Reading a Nanobody Interface: Single and Combined Swaps Against a DUF4268 Domain Protein

The target is a DUF4268 domain-containing protein from Adlercreutzia, possibly one domain of it. The binder is a nanobody, a single antibody domain that grips its target mainly through three loops, CDR1 to CDR3. Structures and outcomes alike are computed, not measured: each effect comes from comparing a structure prediction model's interface scores for two designs. Residues are numbered sequentially along each chain shown.

Target sequence: MVKMSGELTETERVKLSYWTKYHEIAQENSEFMALFKPRKPSKDHWSTLGCGSSEYHMALLIDTQHKRIGIEFYVPDNKEIGHRAISLRDKFEAVLQLKAAPFDAKKASGLRFYKDGYDIKGKPEKWSSFIATQLRWAIAMKELIDELGL

Starting nanobody: QVQLVESGGGPVEAGGSLRLSCAASGRTRGLGGMAWFRQAPGKEREFLSVLLRFTGVTSIADSVKGRFTMSRDPAKITVYLQMNGLKPEDTAVYYCAAIRLSSLPGPLDIRDYGDWGQGTQVTVSS

In the starting model, the nanobody sits on a largely helical surface rich in acidic residues. In CDR1, Arg29 lies against target Glu143, and the backbone of Gly30 hydrogen-bonds to the same residue. In CDR2, Arg53 forms salt bridges with target Glu31 and Glu143, Phe54 covers Ile139 and Ala140, and Thr55 and Val57 meet Gln97. In CDR3, Arg100 pairs with Glu147, Leu101 fills a spot beside Val95, Glu143 and Leu144, the backbones of Ser102 and Leu104 hydrogen-bond to Lys91, and Pro105 rests on Asp90, Lys91 and Ala94. Each variant below is built on the incumbent, the best design so far. Try guessing each result before reading it.

1. The first variant puts leucine in place of Gly30 and lysine in place of Arg53. Gly30 offers its backbone to target Glu143, while Arg53 bridges Glu31 and Glu143. Annotation: leucine at 30 with lysine at 53, probably a much worse binder by prediction. The incumbent stays. The model finds no reliable placement, so there are no new contacts to read. Lysine keeps the positive charge, so leucine's added bulk may matter, but the pair cannot be separated.

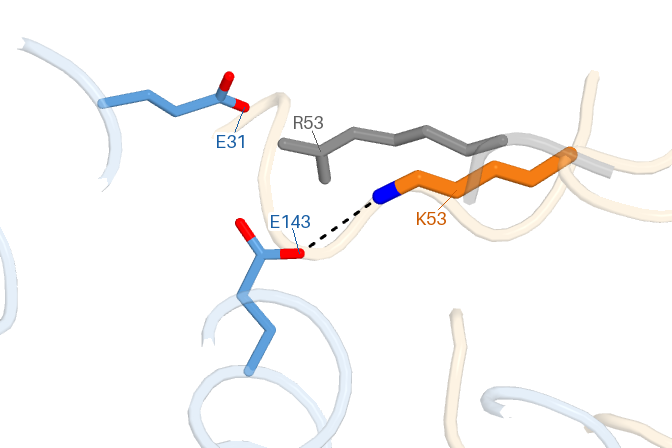
Lysine (orange) in place of the binder's Arg53 (gray), with target residues Glu31 and Glu143 in blue. Dashes in these pictures mark polar contacts in a single prediction; the text goes by what most predictions agree on, which may be fewer bonds.

2. The next variant has lysine in place of Ser102 and glutamate in place of Arg111, both in CDR3. Ser102 hydrogen-bonds to target Lys91 through its backbone; Arg111 has no steady target contact. For these swaps, predicted binding to the target is far higher, and the variant becomes the incumbent. Lys102 keeps the backbone bond and also reaches Glu147, an opposite charge. Glu111 still touches nothing steadily, and Arg29 gains contact with Leu35. Which swap matters is not yet clear.

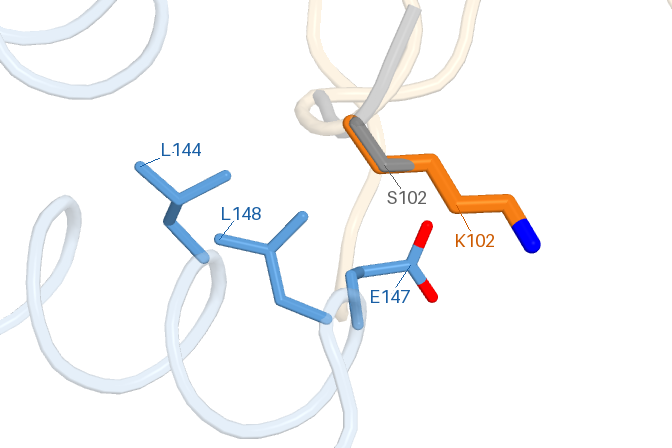
Lysine in place of the binder's Ser102, near target residues Leu144, Glu147 and Leu148.

3. Here tyrosine replaces Arg29 and arginine replaces Ser103. Arg29 lies against target Leu35 and Glu143; Ser103 only grazes Lys91. The predicted effect of the two swaps on target engagement is a large reduction relative to the incumbent, which is kept. No dependable pose emerges. One possible reason is crowded positive charge, since Arg103 would sit beside Lys102 and close to target Lys91.

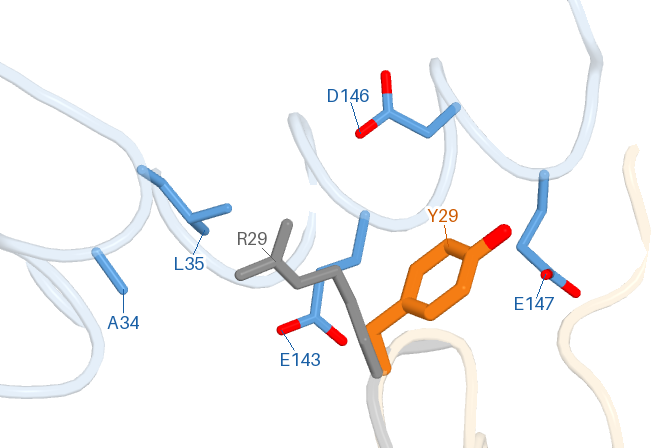
Tyrosine in place of the binder's Arg29, laid onto the earlier design's pose, with target residues Ala34, Leu35, Glu143, Asp146 and Glu147.

4. This variant is a single swap, serine in place of Lys102, which undoes one earlier change. Lys102 hydrogen-bonds to target Lys91 through its backbone and touches Glu147. For this variant, we'd expect binding to be about on par with the incumbent's, so the incumbent keeps its lysine. Ser102 retains the backbone bond but loses the Glu147 contact. Because Glu111 alone now preserves the earlier predicted gain, that gain seems to come mostly from position 111, though no contact there explains it.

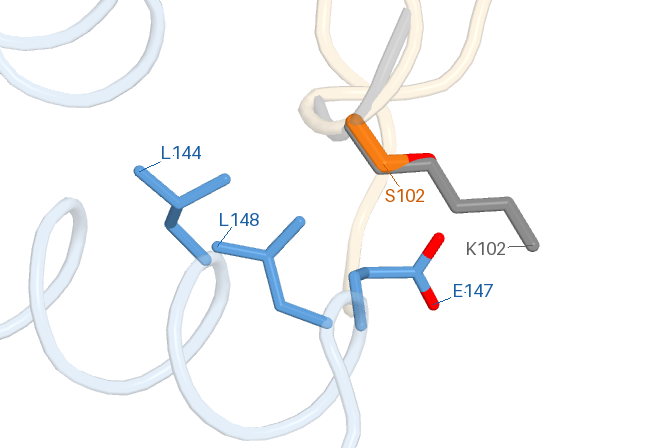
Serine in place of the binder's Lys102, near target residues Leu144, Glu147 and Leu148.

5. Three swaps come together: tyrosine in place of Arg29, serine in place of Lys102 and arginine in place of Ser103. The old residues touch Leu35 and Glu143 (Arg29), Lys91 and Glu147 (Lys102), and, faintly, Lys91 (Ser103). A curator might note that, with these in place, the modelled binder plausibly binds the target better. It becomes the incumbent. Tyr29 keeps its predecessor's contacts and adds Asp146, with a hydrogen bond; Ser102 holds both Lys91 and Glu147; Arg103 still only brushes Lys91. The third variant differs only in having lysine at 102, so serine appears to suit this combination, perhaps by easing the charge crowding.

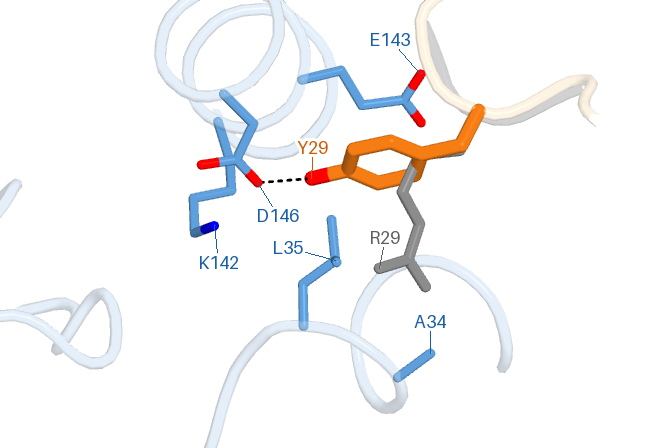
Tyrosine in place of the binder's Arg29, with target residues Ala34, Leu35, Lys142, Glu143 and Asp146.

6. Now leucine stands in place of Tyr29, which contacts target Leu35, Glu143 and Asp146 and hydrogen-bonds to Asp146. Annotation: leucine at 29, probably a far worse binder in the model's estimate. The incumbent stands. Leu29 keeps only Glu143. A greasy side chain cannot replace the hydrogen bond, and it probably sits poorly among acidic residues.

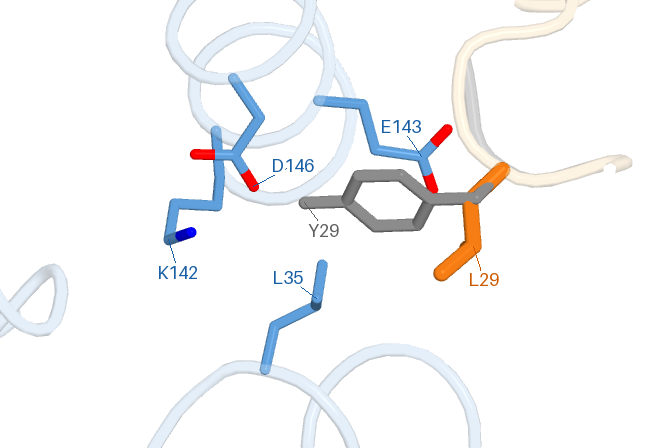
Leucine in place of the binder's Tyr29, with target residues Leu35, Lys142, Glu143 and Asp146.

7. This variant carries histidine in place of Tyr29, histidine in place of Arg53 and methionine in place of Phe54. Together the old residues cover Leu35, Glu143 and Asp146, the salt bridges to Glu31 and Glu143, and the contacts with Ile139 and Ala140. For the trio, predicted binding is far lower, and the incumbent remains. The model commits to no clear pose. Histidine is a weaker positive partner than arginine for two glutamates, which may contribute, but three changes at once hide the individual effects.

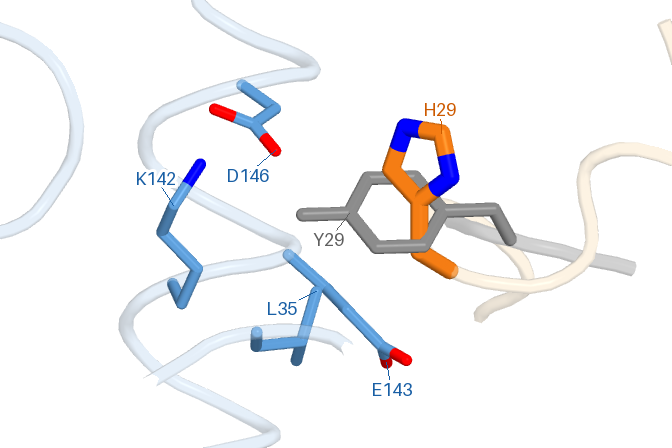
Histidine in place of the binder's Tyr29, with target residues Leu35, Lys142, Glu143 and Asp146.

8. Valine takes the place of Thr58 in CDR2, a residue with no steady target contact. The predicted effect of this swap on target engagement is roughly nil relative to the incumbent, which is retained. Val58 makes no steady contact either, so the result fits a position outside the working interface.

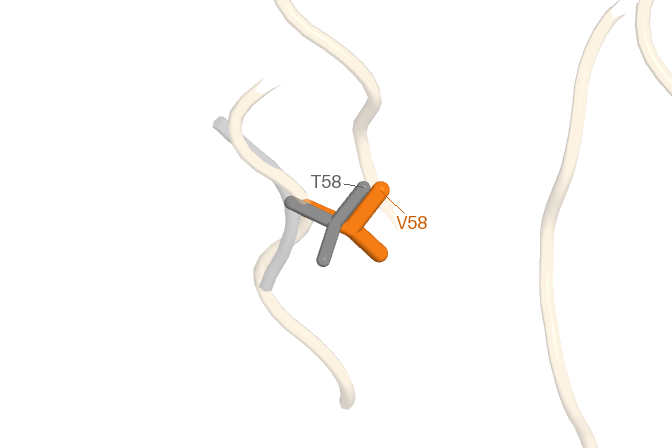
Valine in place of the binder's Thr58, with no target residue close enough to be drawn.

9. Lysine replaces Asp112, late in CDR3 and without steady target contact. For this variant, we'd expect binding to be stronger than the incumbent's, and it takes over as the incumbent. Lys112 makes no steady contact either. The swap reverses a charge beside Glu111, but the contacts do not explain the gain.

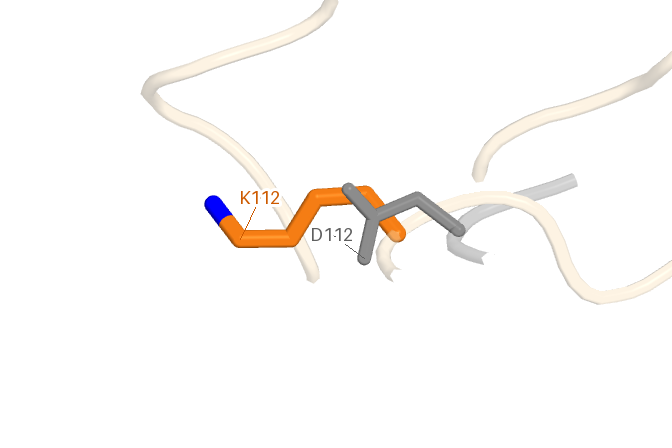
Lysine in place of the binder's Asp112, with no target residue close enough to be drawn.

10. Two aromatic positions change: phenylalanine in place of Tyr29 and histidine in place of Phe54. Tyr29 contacts Leu35, Glu143 and Asp146, with a hydrogen bond to Asp146. Phe54 covers Ile139, Ala140 and Glu143, and its backbone hydrogen-bonds to Arg136. A curator might note that, with both in place, the binder plausibly binds the target worse, by prediction. The incumbent holds. Phe29 keeps the packing but not the hydrogen bond; His54 hydrogen-bonds to Arg136 and Glu143 yet leaves Ile139. Either loss could be responsible.

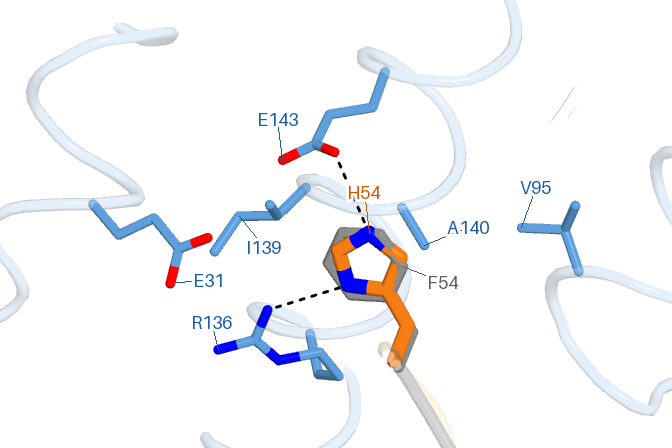
Histidine in place of the binder's Phe54, with target residues Glu31, Val95, Arg136, Ile139, Ala140 and Glu143.

11. Arginine replaces Phe54, valine replaces Leu101 and threonine replaces Arg103. Phe54 has the contacts just described, Leu101 sits against Val95, Glu143 and Leu144, and Arg103 skims Lys91. Annotation: these three swaps, probably a much worse binder as modelled. The incumbent is unchanged. No trustworthy pose appears. Arginine at 54 would bring positive charge near target Arg136, a plausible problem, though the other swaps may share the blame.

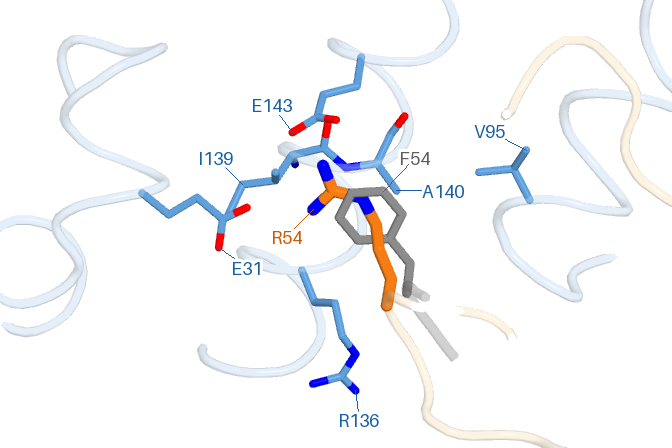
Arginine in place of the binder's Phe54, laid onto the earlier design's pose, with target residues Glu31, Val95, Arg136, Ile139, Ala140 and Glu143.

12. Leucine replaces Tyr29, valine replaces Phe54 and alanine replaces Thr55. Tyr29 and Phe54 hold the contacts given above, and Thr55 rests on Gln97. For this trio, predicted binding is far lower, and the incumbent stays. The model again offers no firm placement. All three side chains are smaller than those they replace, so lost coverage is a likely cause, without showing which swap costs most.

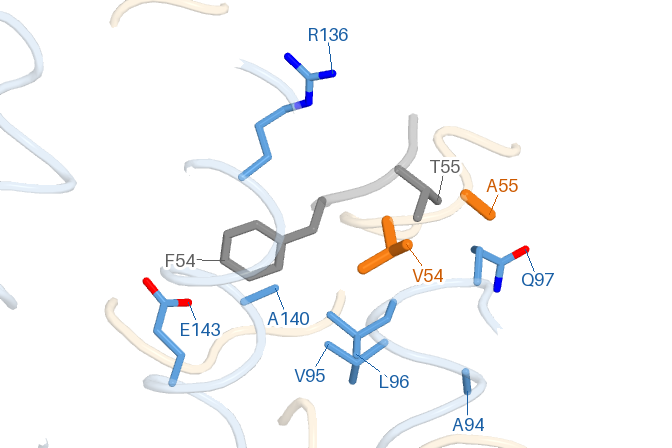
Valine in place of the binder's Phe54 and alanine in place of its Thr55, with target residues Ala94, Val95, Leu96, Gln97, Arg136, Ala140 and Glu143.

13. Arginine returns in place of Tyr29, and leucine replaces Ser102. Tyr29 has its usual contacts with Leu35, Glu143 and Asp146; Ser102 bonds to Lys91 through its backbone and touches Glu147. The predicted effect of the pair on target engagement is a large reduction relative to the incumbent, which remains. Arg29 keeps only Glu143, Leu102 preserves both of serine's contacts, and Phe54 lets go of Glu143. Arginine's charge should suit this acidic patch, so the lost contacts explain the drop only in part.

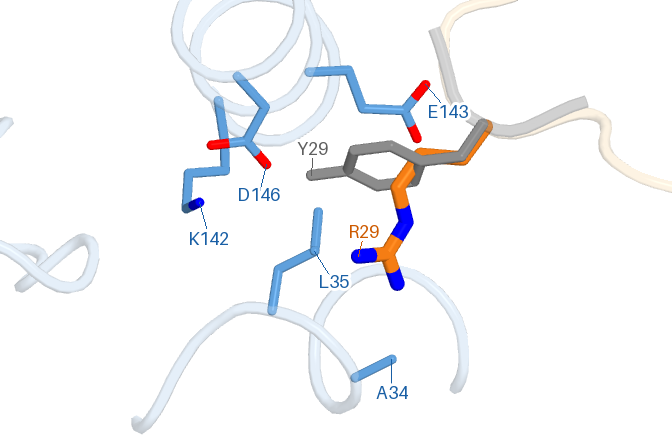
Arginine in place of the binder's Tyr29, with target residues Ala34, Leu35, Lys142, Glu143 and Asp146.

14. Lysine replaces Leu104, whose backbone hydrogen-bonds to target Lys91. For this variant, we'd expect binding to be far weaker than the incumbent's, so the incumbent stays. The whole pose shifts, and Lys104 merely skirts Lys142 and Asp146. Placing a positive charge near Lys91 may disfavor the original arrangement.

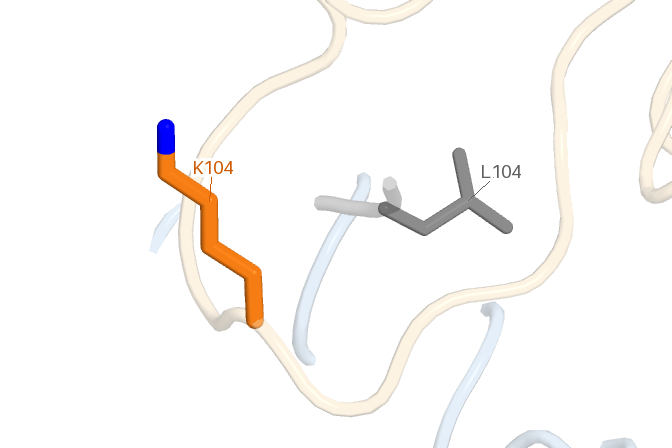
Lysine in place of the binder's Leu104, with the old binder laid onto the new pose and no target residue close enough to be drawn.

15. Finally, alanine replaces Tyr29, removing most of the side chain that meets Leu35, Glu143 and Asp146. A curator might note that, with alanine in place, the binder plausibly binds the target worse, as predicted. The incumbent survives. Ala29 scarcely reaches Glu143 and Glu147, and Phe54 loses Glu143. The loss of size and of the hydrogen bond probably both count.

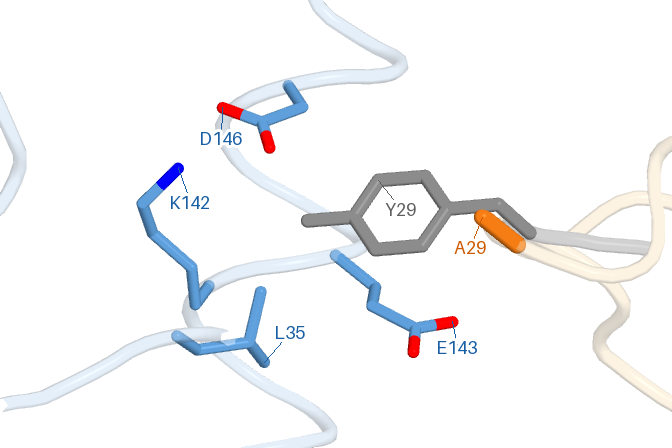
Alanine in place of the binder's Tyr29, with target residues Leu35, Lys142, Glu143 and Asp146.

The best design overall is therefore the ninth variant. It differs from the start by Tyr29, Arg103, Glu111 and Lys112, and its predicted binding is far stronger than the starting design's.

Final nanobody: QVQLVESGGGPVEAGGSLRLSCAASGRTYGLGGMAWFRQAPGKEREFLSVLLRFTGVTSIADSVKGRFTMSRDPAKITVYLQMNGLKPEDTAVYYCAAIRLSRLPGPLDIEKYGDWGQGTQVTVSS

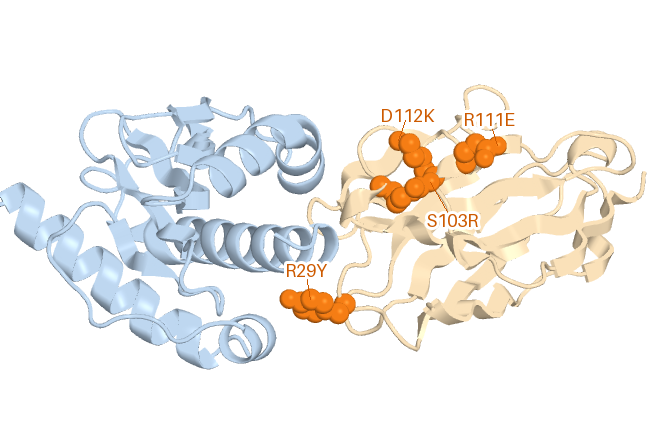
The whole final complex, with the target in pale blue, the binder in pale orange and the side chains that differ from the start shown as orange spheres.

What does this target want from a binder? The predictions favor positive charge facing its acidic patch: Arg53 toward Glu31 and Glu143, and Arg27 and Arg100 toward Glu147. Replacements at 53 were tried only alongside other swaps, so its importance is likely rather than proven.

Position 29 favors tyrosine, an aromatic ring that can also hydrogen-bond to Asp146. Leucine and alanine each lose ground there on their own, leucine more heavily. Position 54 appears to want a large greasy aromatic over Ile139 and Ala140, and Leu101 a similar greasy fit by Val95 and Leu144, though neither was tested alone.

Gly30, Ser102 and Leu104 contribute backbone hydrogen bonds, so their side chains mainly need to stay out of the way. Lysine at 104 is best avoided; at 102, serine is the safer choice beside Arg103. Finally, Glu111 and Lys112 are favored without touching the target, a reminder that contacts alone do not account for every predicted gain.